# Substitutions in a minibinder against a Campylobacter beta-lactamase

The target is a beta-lactamase from Campylobacter.

Target sequence: MKILKFAPILACALSFAFAQGEPQLGDFKFSSAKTGAITRKCDANDAAACYEVAMRYEFGKEGVVRNRLKAQGFFAKACELASGIEKIRACLQNAAALEHFASGQCRSLVIYDELCQNGSNEGCENLARMKREGWHPKEDCGADIRAKFGDGKPQ

Starting binder sequence: SKEDLELFAFNLAMGFITGLNKAKNDPKKRKKLKKKAKKKLKKIYKEYKKAGGDSESLKKVVSLDGDAAKEFMKVVDEVIKEVESE

In silico complex, binder last:
């Protein structure tokens, strides 16, 4: 099929689809602190610090080299520690970051489902998108590798 | 895959650090956390080696700053020694 045949609609849909399931920079404002200092605050269980460290690694900002693995880990910690709207935001980013990894897809589905059940429209939209892409949470998320190694969430 | 095992290892590191910092004044819980992390990491490292990973690469993946992270690196060193001495 020619790309031109789908260009108007497909370009719109592809742009929208590629924006979904990816962590989003949005209008986040990075602090002036060094990444080492913010990381130490995250180690002391400061959820906002964890979120900013994750954003720095995900987007390669404030002097760090992009690292999707580290970004996902710090988003997961922010998601666990945060409350209210900040928790929703952090957990959405964590789920999106997990979608980069083959073994992360089922964890993403669970997070989106929980967010959806708690009133997040974005959680519901991402869950529906993943189902349209062929994911079935209870059937496809047989946890062979998760059961073997655990999901790595904070205790 | 190798990348998936690195995901699991890093998430284990983050979970350990978080738990250890929450349990600063609970030696029994800190000891339990270390034992649990060691058991899980040993499984991960054995599969990581099969997937082409090595000890240097694992250390780079899970390296973080801080006192709790140093404690996790002690667990990593113990696991590497035990697996390589099989």
């Amino acid at each position: 099929m020619k790309i031109l045949k789908f260009a108007p609609i497909l370009a719109c849909a592809l742009s929208f689809a590629f924006a979904q399931g990816e962590p989003q920079l949005g209008d986040f404002k990075f602090s002036s602190a060094k990444t080492g200092a913010i990381t130490r605050k995250c180690d002391a269980n400061d959820a906002a610090a964890c979120y900013e460290v994750a954003m720095r690694y995900e987007f390669g900002k404030e002097g760090v080299v992009r690292n999707r693995l580290k970004a996902q880990g710090f988003f997961a910690k922010a998601c666990e520690l945060a409350s209210g709207i900040e928790k929703i935001r952090a957990c959405l980013q964590n789920a999106a970051a997990l979608e980069h990894f083959a073994s992360g897809q089922c964890r993403s589905l669970v997070i989106y489902d929980e967010l959806c059940q708690n009133g997040s429209n974005e959680g519901c939209e991402n869950l529906a998108r993943m189902k349209r892409e062929g994911w079935h949470p209870k059937e496809d998320c047989g946890a062979d590798i998760r059961a073997k190694f655990g999901d790595g969430k904070p205790q | 895959s190798k990348e998936d095992l690195e995901l699991f290892a890093f998430n284990l590191a983050m979970g350990f650090i978080t738990g250890l910092n929450k349990a600063k004044n609970d030696p029994k819980k800190r000891k339990k956390l270390k034992k649990k992390a060691k058991k899980k990491l040993k499984k991960i490292y054995k599969e990581y080696k099969k997937a082409g990973g090595d000890s240097e690469s694992l250390k780079k993946v899970v390296s973080l700053d801080g006192d709790a992270a140093k404690e996790f690196m002690k667990v990593v060193d113990e696991v590497i020694k035990e697996v390589e001495s099989e």

All structures and binding outcomes described here are computed predictions, not measurements.

## 1. Position 21

The starting design serves as the reference. The first candidate has lysine in place of Asn21, a first-helix residue that hydrogen-bonds to the backbone of target Asp43. It is inferior by the score, with no reliable placement on the target. Lysine may be too long to reproduce that bond.

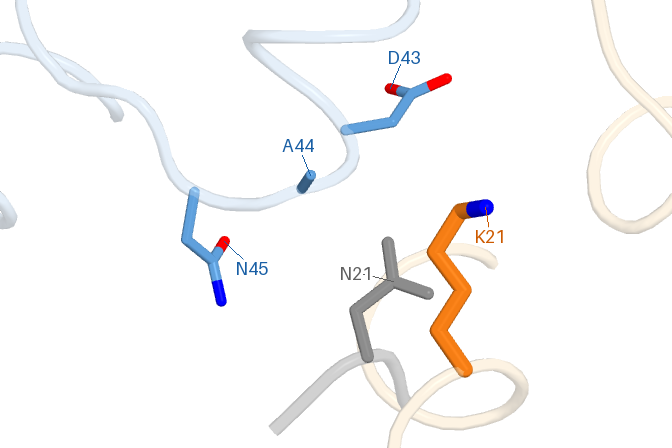
Lysine in place of Asn21 near target Asp43, Ala44 and Asn45, with the old side chain gray, the new one orange and target residues blue. Each close-up shows one of several predicted models, with close polar atoms joined by dashes; the discussion ignores those that don't recur across predictions.

## 2. Positions 7, 14 and 66

This candidate has valine in place of Leu7, phenylalanine in place of Met14 and tyrosine in place of loop residue Gly66. Leu7 lies against target Leu69, Gln72, Leu98 and Phe101, Met14 covers target Gly73, Phe74 and Lys77, and Gly66 grazes target Asp43. By the score, the combination is inferior. Its docking is uncertain, and no single substitution can be blamed.

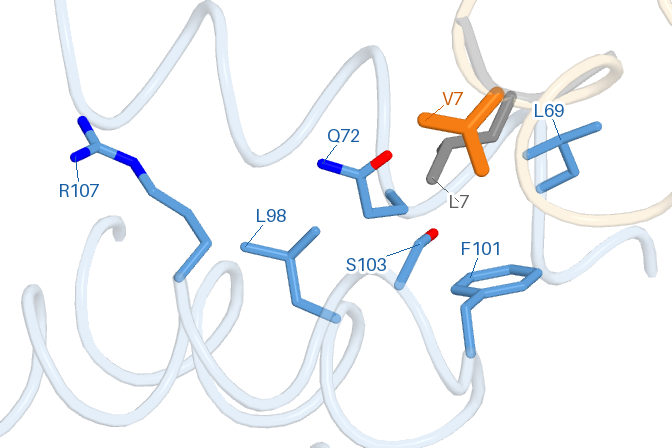
Valine in place of Leu7, with target Leu69, Gln72, Leu98 and Phe101.

## 3. Position 18

Leucine stands in place of Thr18, which hydrogen-bonds to target Lys77 and rests against it and Pro154. The candidate is inferior by the score. No dependable complex emerges, possibly because nothing here compensates for the lost hydroxyl.

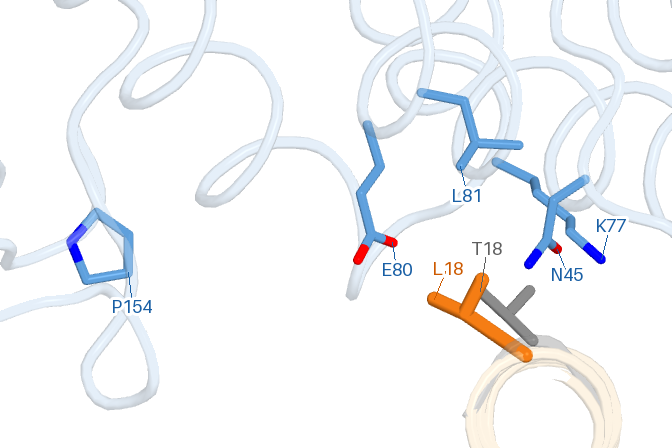
Leucine in place of Thr18, with target Lys77, Glu80, Leu81 and Pro154.

## 4. Position 15

Alanine is put in place of Gly15, which skims target Gly152, Lys153 and Pro154. The score is essentially unchanged, and the reference stays. Ala15 finds no persistent partner, and binder Leu7 loses contact with target Gln72. The methyl group appears tolerated but unproductive.

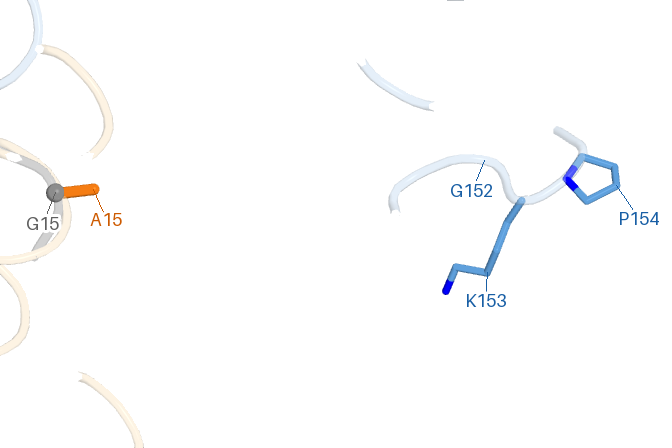
Alanine in place of Gly15, with target Gly152, Lys153 and Pro154.

## 5. Positions 4, 11 and 64

The substitutions are glutamate in place of Asp4, methionine in place of Asn11 and proline in place of Leu64. Asp4 hydrogen-bonds to target Ser103 and Asn11 to target Gln72, while Leu64 reaches target Phe74 from a loop. The result is inferior by the score and cannot be placed reliably. Disrupted hydrogen bonds or a distorted loop could be responsible.

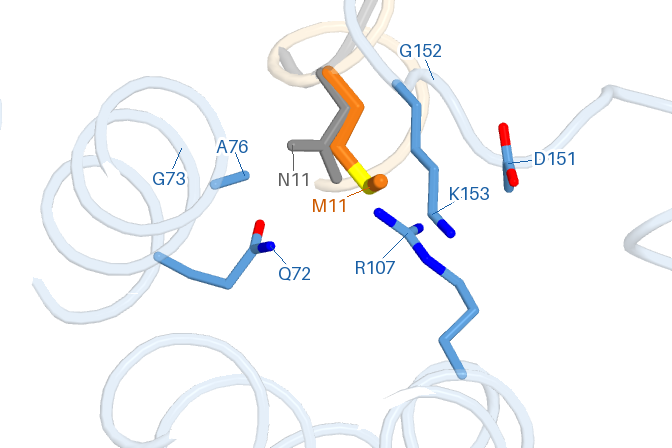
Methionine in place of Asn11, overlaid on the reference pose near target Gln72, Gly73 and Arg107.

## 6. Positions 4, 10 and 63

Here methionine is in place of Asp4, leucine in place of Phe10 and aspartate in place of Ser63. Asp4 bonds to target Ser103, Phe10 covers target Leu69, Lys70 and Gly73, and Ser63 brushes that lysine. The candidate proves inferior by the score, with an unresolved binding mode. Losing either the carboxylate or the broad aromatic face may matter.

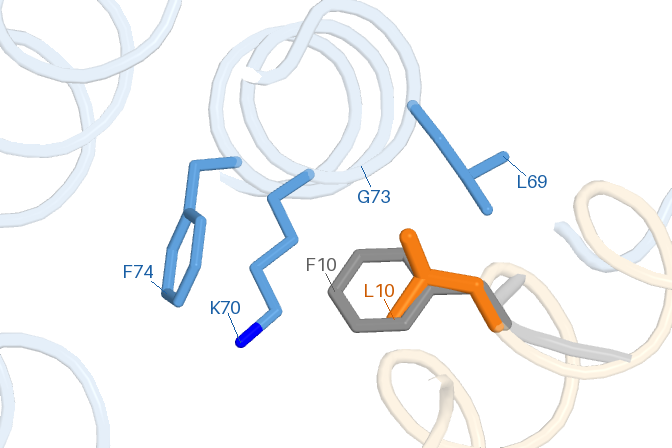
Leucine in place of Phe10, overlaid on the reference pose near target Leu69, Lys70, Gly73 and Phe74.

## 7. Positions 4, 7 and 17

This candidate has glutamate in place of Asp4 and glutamine in place of both Leu7 and Ile17. Asp4 bonds to target Ser103, Leu7 occupies the largely nonpolar patch around target Phe101, and Ile17 lightly contacts target Asp43 and Lys77. It is inferior by the score and docks ambiguously. A polar amide may suit the Leu7 patch poorly, although that effect is not isolated.

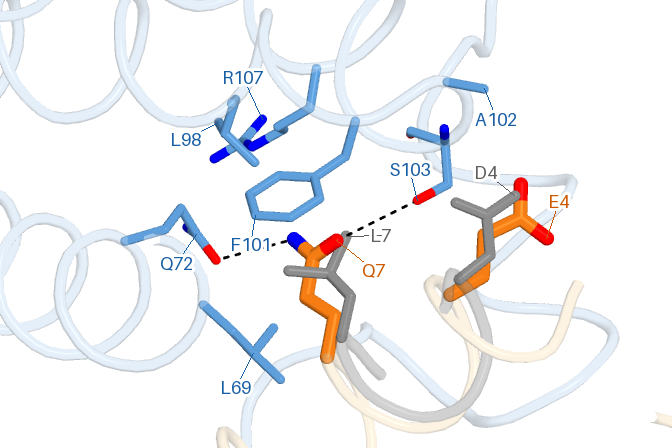
Glutamine in place of Leu7 and glutamate in place of Asp4, with target Leu98, Phe101 and Ser103.

## 8. Position 14

Glutamate is introduced in place of Met14, which lies across target Gly73, Phe74 and Lys77. The score marks the candidate as inferior, and no trustworthy complex is predicted. Burying a carboxylate probably costs more than the nearby lysine can repay.

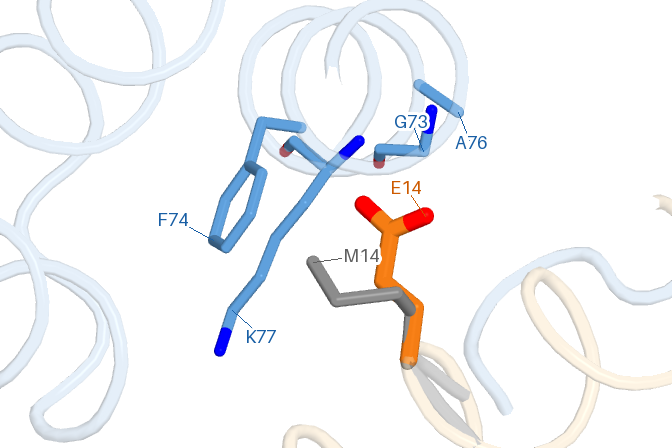
Glutamate in place of Met14, overlaid on the reference pose near target Gly73, Phe74 and Lys77.

## 9. Positions 17, 33 and 61

The binder receives arginine in place of Ile17, threonine in place of Leu33 (second helix) and glutamine in place of Val61 (third helix). The original residues have only marginal contacts: Ile17 with target Asp43 and Lys77, Leu33 with target Gln155, and Val61 with target Leu69 and Lys70. The candidate is inferior by the score, without a settled placement. Such faint contacts do not explain the result.

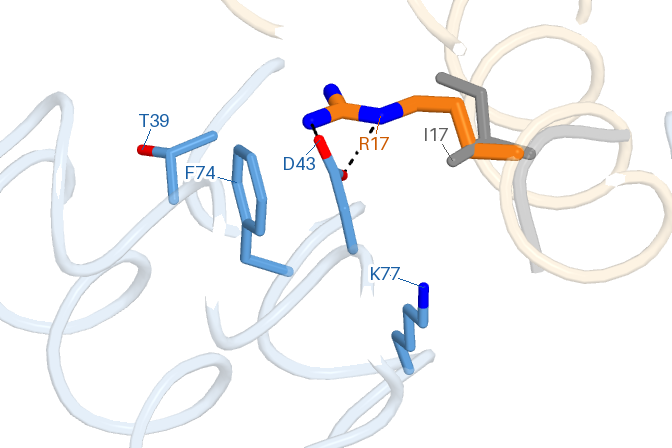
Arginine in place of Ile17, with target Thr39, Asp43, Phe74 and Lys77.

## 10. Position 8

Tyrosine stands in place of Phe8, whose ring rests on target Ile145 and Phe149. This candidate is far superior by the score and becomes the reference.

Tyr8 lies against target Ser103 instead. Elsewhere, binder Phe10 gains contact with target Phe74, binder Asn11 hydrogen-bonds to target Arg107, and binder Lys22 forms a salt bridge with target Glu80. Binder Leu7 parts from target Leu69, and binder Lys43 from target Phe149. The added hydroxyl plausibly favors a more polar setting for the ring and reseats the helix, although no hydrogen bond from Tyr8 itself is seen.

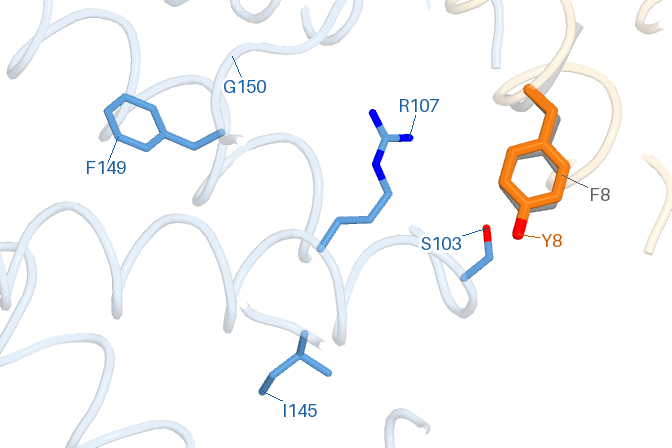
Tyrosine in place of Phe8, with target Ser103, Arg107, Ile145 and Phe149.

## 11. Position 21

With Tyr8 retained, glutamine is put in place of Asn21, which now hydrogen-bonds to the backbone and side chain of target Asp43. By the score, the candidate is far inferior, and its position is uncertain. Since the amide is conserved, side-chain length appears critical.

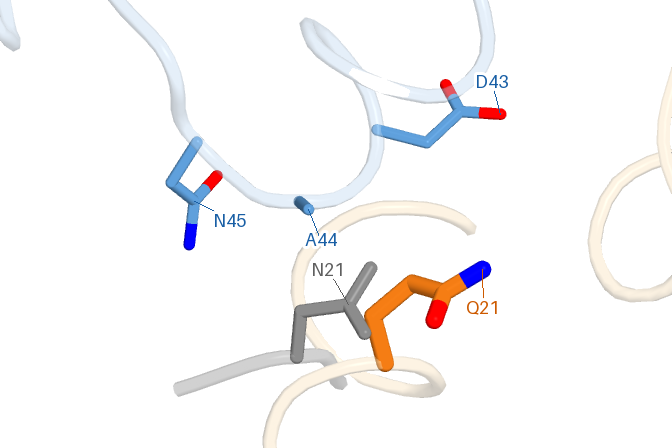
Glutamine in place of Asn21, with target Asp43, Ala44 and Asn45.

## 12. Positions 8, 18 and 68

This candidate has leucine in place of both Tyr8 and Thr18, and serine in place of Ala68 in the fourth helix. Tyr8 contacts target Ser103, Thr18 touches target Lys77 and bonds through its backbone to target Asn45, and the Ala68 backbone bonds to target Asp43. The combination is far inferior by the score, with no credible docking. Removal of Tyr8 is a likely contributor, given its earlier effect.

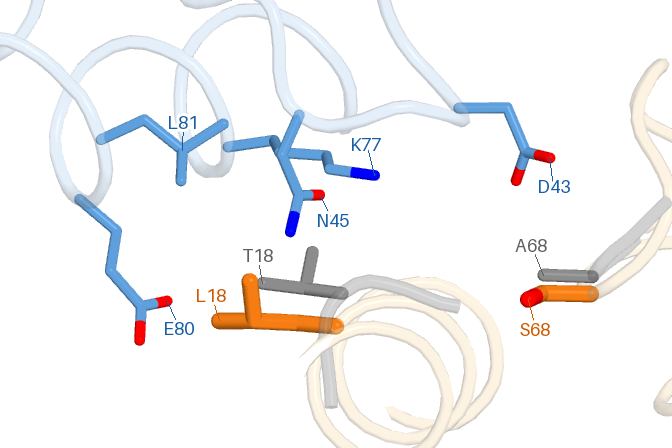
Leucine in place of Thr18 and serine in place of Ala68, with target Asp43, Asn45 and Lys77.

## 13. Position 3

Leucine appears in place of Glu3, which just reaches target Leu69. The candidate is far inferior by the score and lacks a reliable pose. The contacts offer no explanation, though an acidic residue near the amino terminus may stabilize the helix.

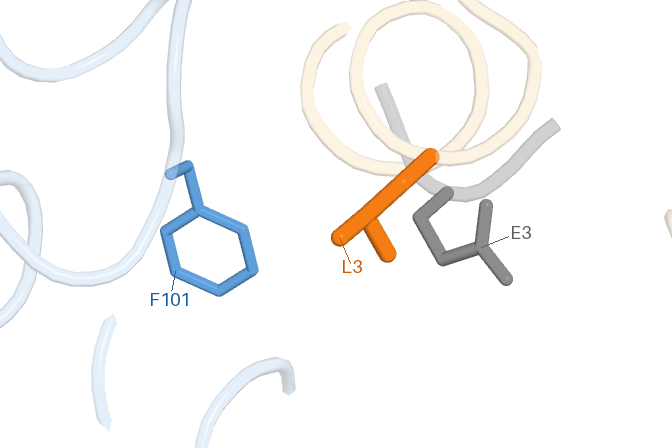
Leucine in place of Glu3, with target Phe101.

## 14. Position 67

Glutamate is put in place of Asp67, whose backbone hydrogen-bonds to target Asp43. Candidate and reference are comparable by the score, so aspartate stays. The bond persists, presumably because it does not involve the binder side chain, while a backbone bond between binder Gly15 and target Gly152 disappears.

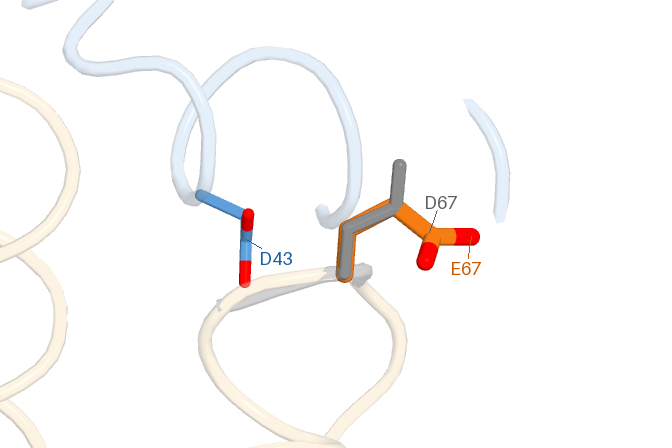
Glutamate in place of Asp67, with target Asp43.

## 15. Positions 4, 63 and 65

The substitutions are leucine in place of Asp4, asparagine in place of Ser63 and phenylalanine in place of Asp65. Asp4 bonds to target Ser103; in the loop, Ser63 grazes target Lys70 and Asp65 rests on target Thr39. The result is far inferior by the score, with no well-defined complex. Leucine's inability to form side-chain hydrogen bonds is one possible cause.

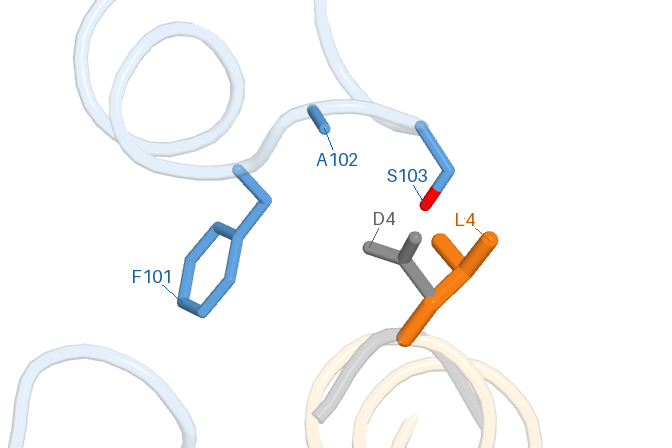
Leucine in place of Asp4, overlaid on the reference pose near target Phe101, Ala102 and Ser103.

## 16. Position 17

Tyrosine stands in place of Ile17, which now sits against target Asp43. The score rates this candidate far inferior, and its placement is doubtful. A rigid ring may be too bulky for the space near target Asp43 and Lys77.

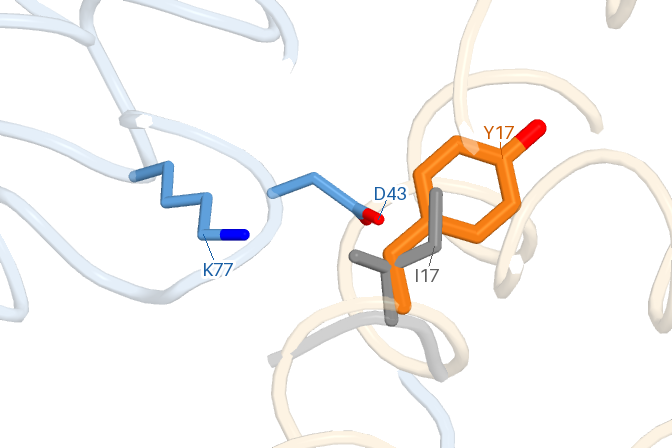
Tyrosine in place of Ile17, with target Asp43 and Lys77.

## 17. Positions 7, 36 and 40

Here lysine is in place of Leu7, isoleucine in place of Lys36 and glutamine in place of Lys40. Leu7 contacts target Gln72 and Phe101, while Lys36 and, faintly, Lys40 reach target Gln155 from the second helix. The candidate is far inferior by the score and has no convincing pose. A charge beside target Phe101 may be unfavorable, though the other substitutions could contribute.

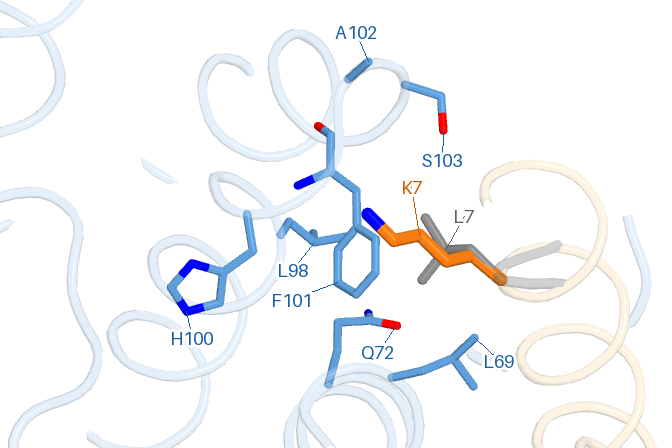
Lysine in place of Leu7, overlaid on the reference pose near target Gln72, Leu98 and Phe101.

## 18. Positions 12, 17 and 18

This candidate has isoleucine in place of Leu12, glutamine in place of Ile17 and leucine in place of Thr18. Leu12 has no consistent target partner, Ile17 touches target Asp43, and Thr18 contacts target Lys77 and Asn45. It is superior by the score and becomes the reference.

Ile12 likewise has no lasting contact. Gln17 stays against target Asp43 and adds a hydrogen bond to Lys77. Leu18 keeps the backbone bond to target Asn45 and spreads across Lys77, Glu80 and Leu81. Binder Asn21 gains contact with target Ala44, whereas binder Asn11 and Lys22 lose their links to target Arg107 and Glu80, respectively.

Gln17 may supply a polar partner for target Lys77 while Leu18 broadens the packing. Each also occurs in inferior candidates, all lacking Tyr8, so any benefit seems to depend on context, and no substitution earns the credit alone.

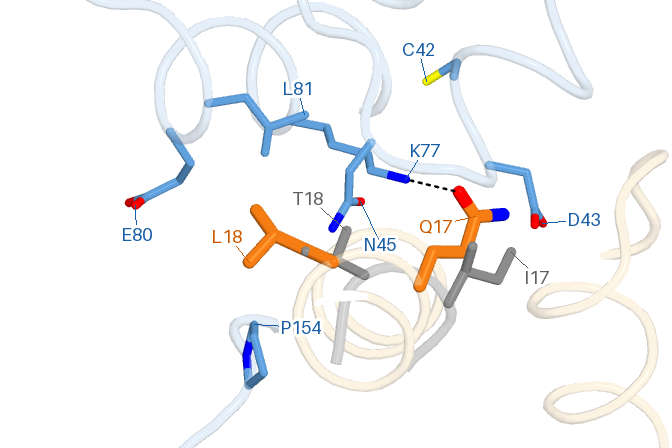
Leucine in place of Thr18 and glutamine in place of Ile17, with target Asp43, Lys77, Glu80 and Leu81.

## What the predictions favor

The best design is candidate 18, which carries Tyr8, Ile12, Gln17 and Leu18 and is far superior to the start by the score.

Final sequence: SKEDLELYAFNIAMGFQLGLNKAKNDPKKRKKLKKKAKKKLKKIYKEYKKAGGDSESLKKVVSLDGDAAKEFMKVVDEVIKEVESE

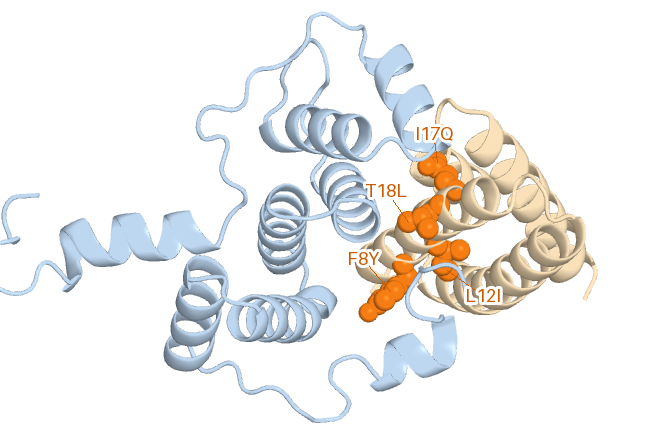
The final complex, with the target pale blue, the binder pale orange and side chains that differ from the start as orange spheres.

The binder's first helix carries most of the predicted interface. The clearest preference is for tyrosine at position 8, beside target Ser103. The predictions also favor nonpolar side chains at position 7, against target Phe101, and at 10 and 14, over target Gly73 and Phe74. Short polar residues provide hydrogen bonds: Asp4 to target Ser103, Asn11 to target Gln72 and Asn21 to target Asp43, which also engages the backbone of binder residues 67 to 69. Gln17 and Leu18 are favored around target Lys77 when accompanied by Tyr8 and Ile12.

Single substitutions argue against longer side chains at binder position 21, glutamate at 14, tyrosine at 17, leucine at 3, and leucine at 18 in the otherwise unchanged starting design. Replacing Asp4 or Leu7 also appears unfavorable, although that evidence comes only from combined substitutions.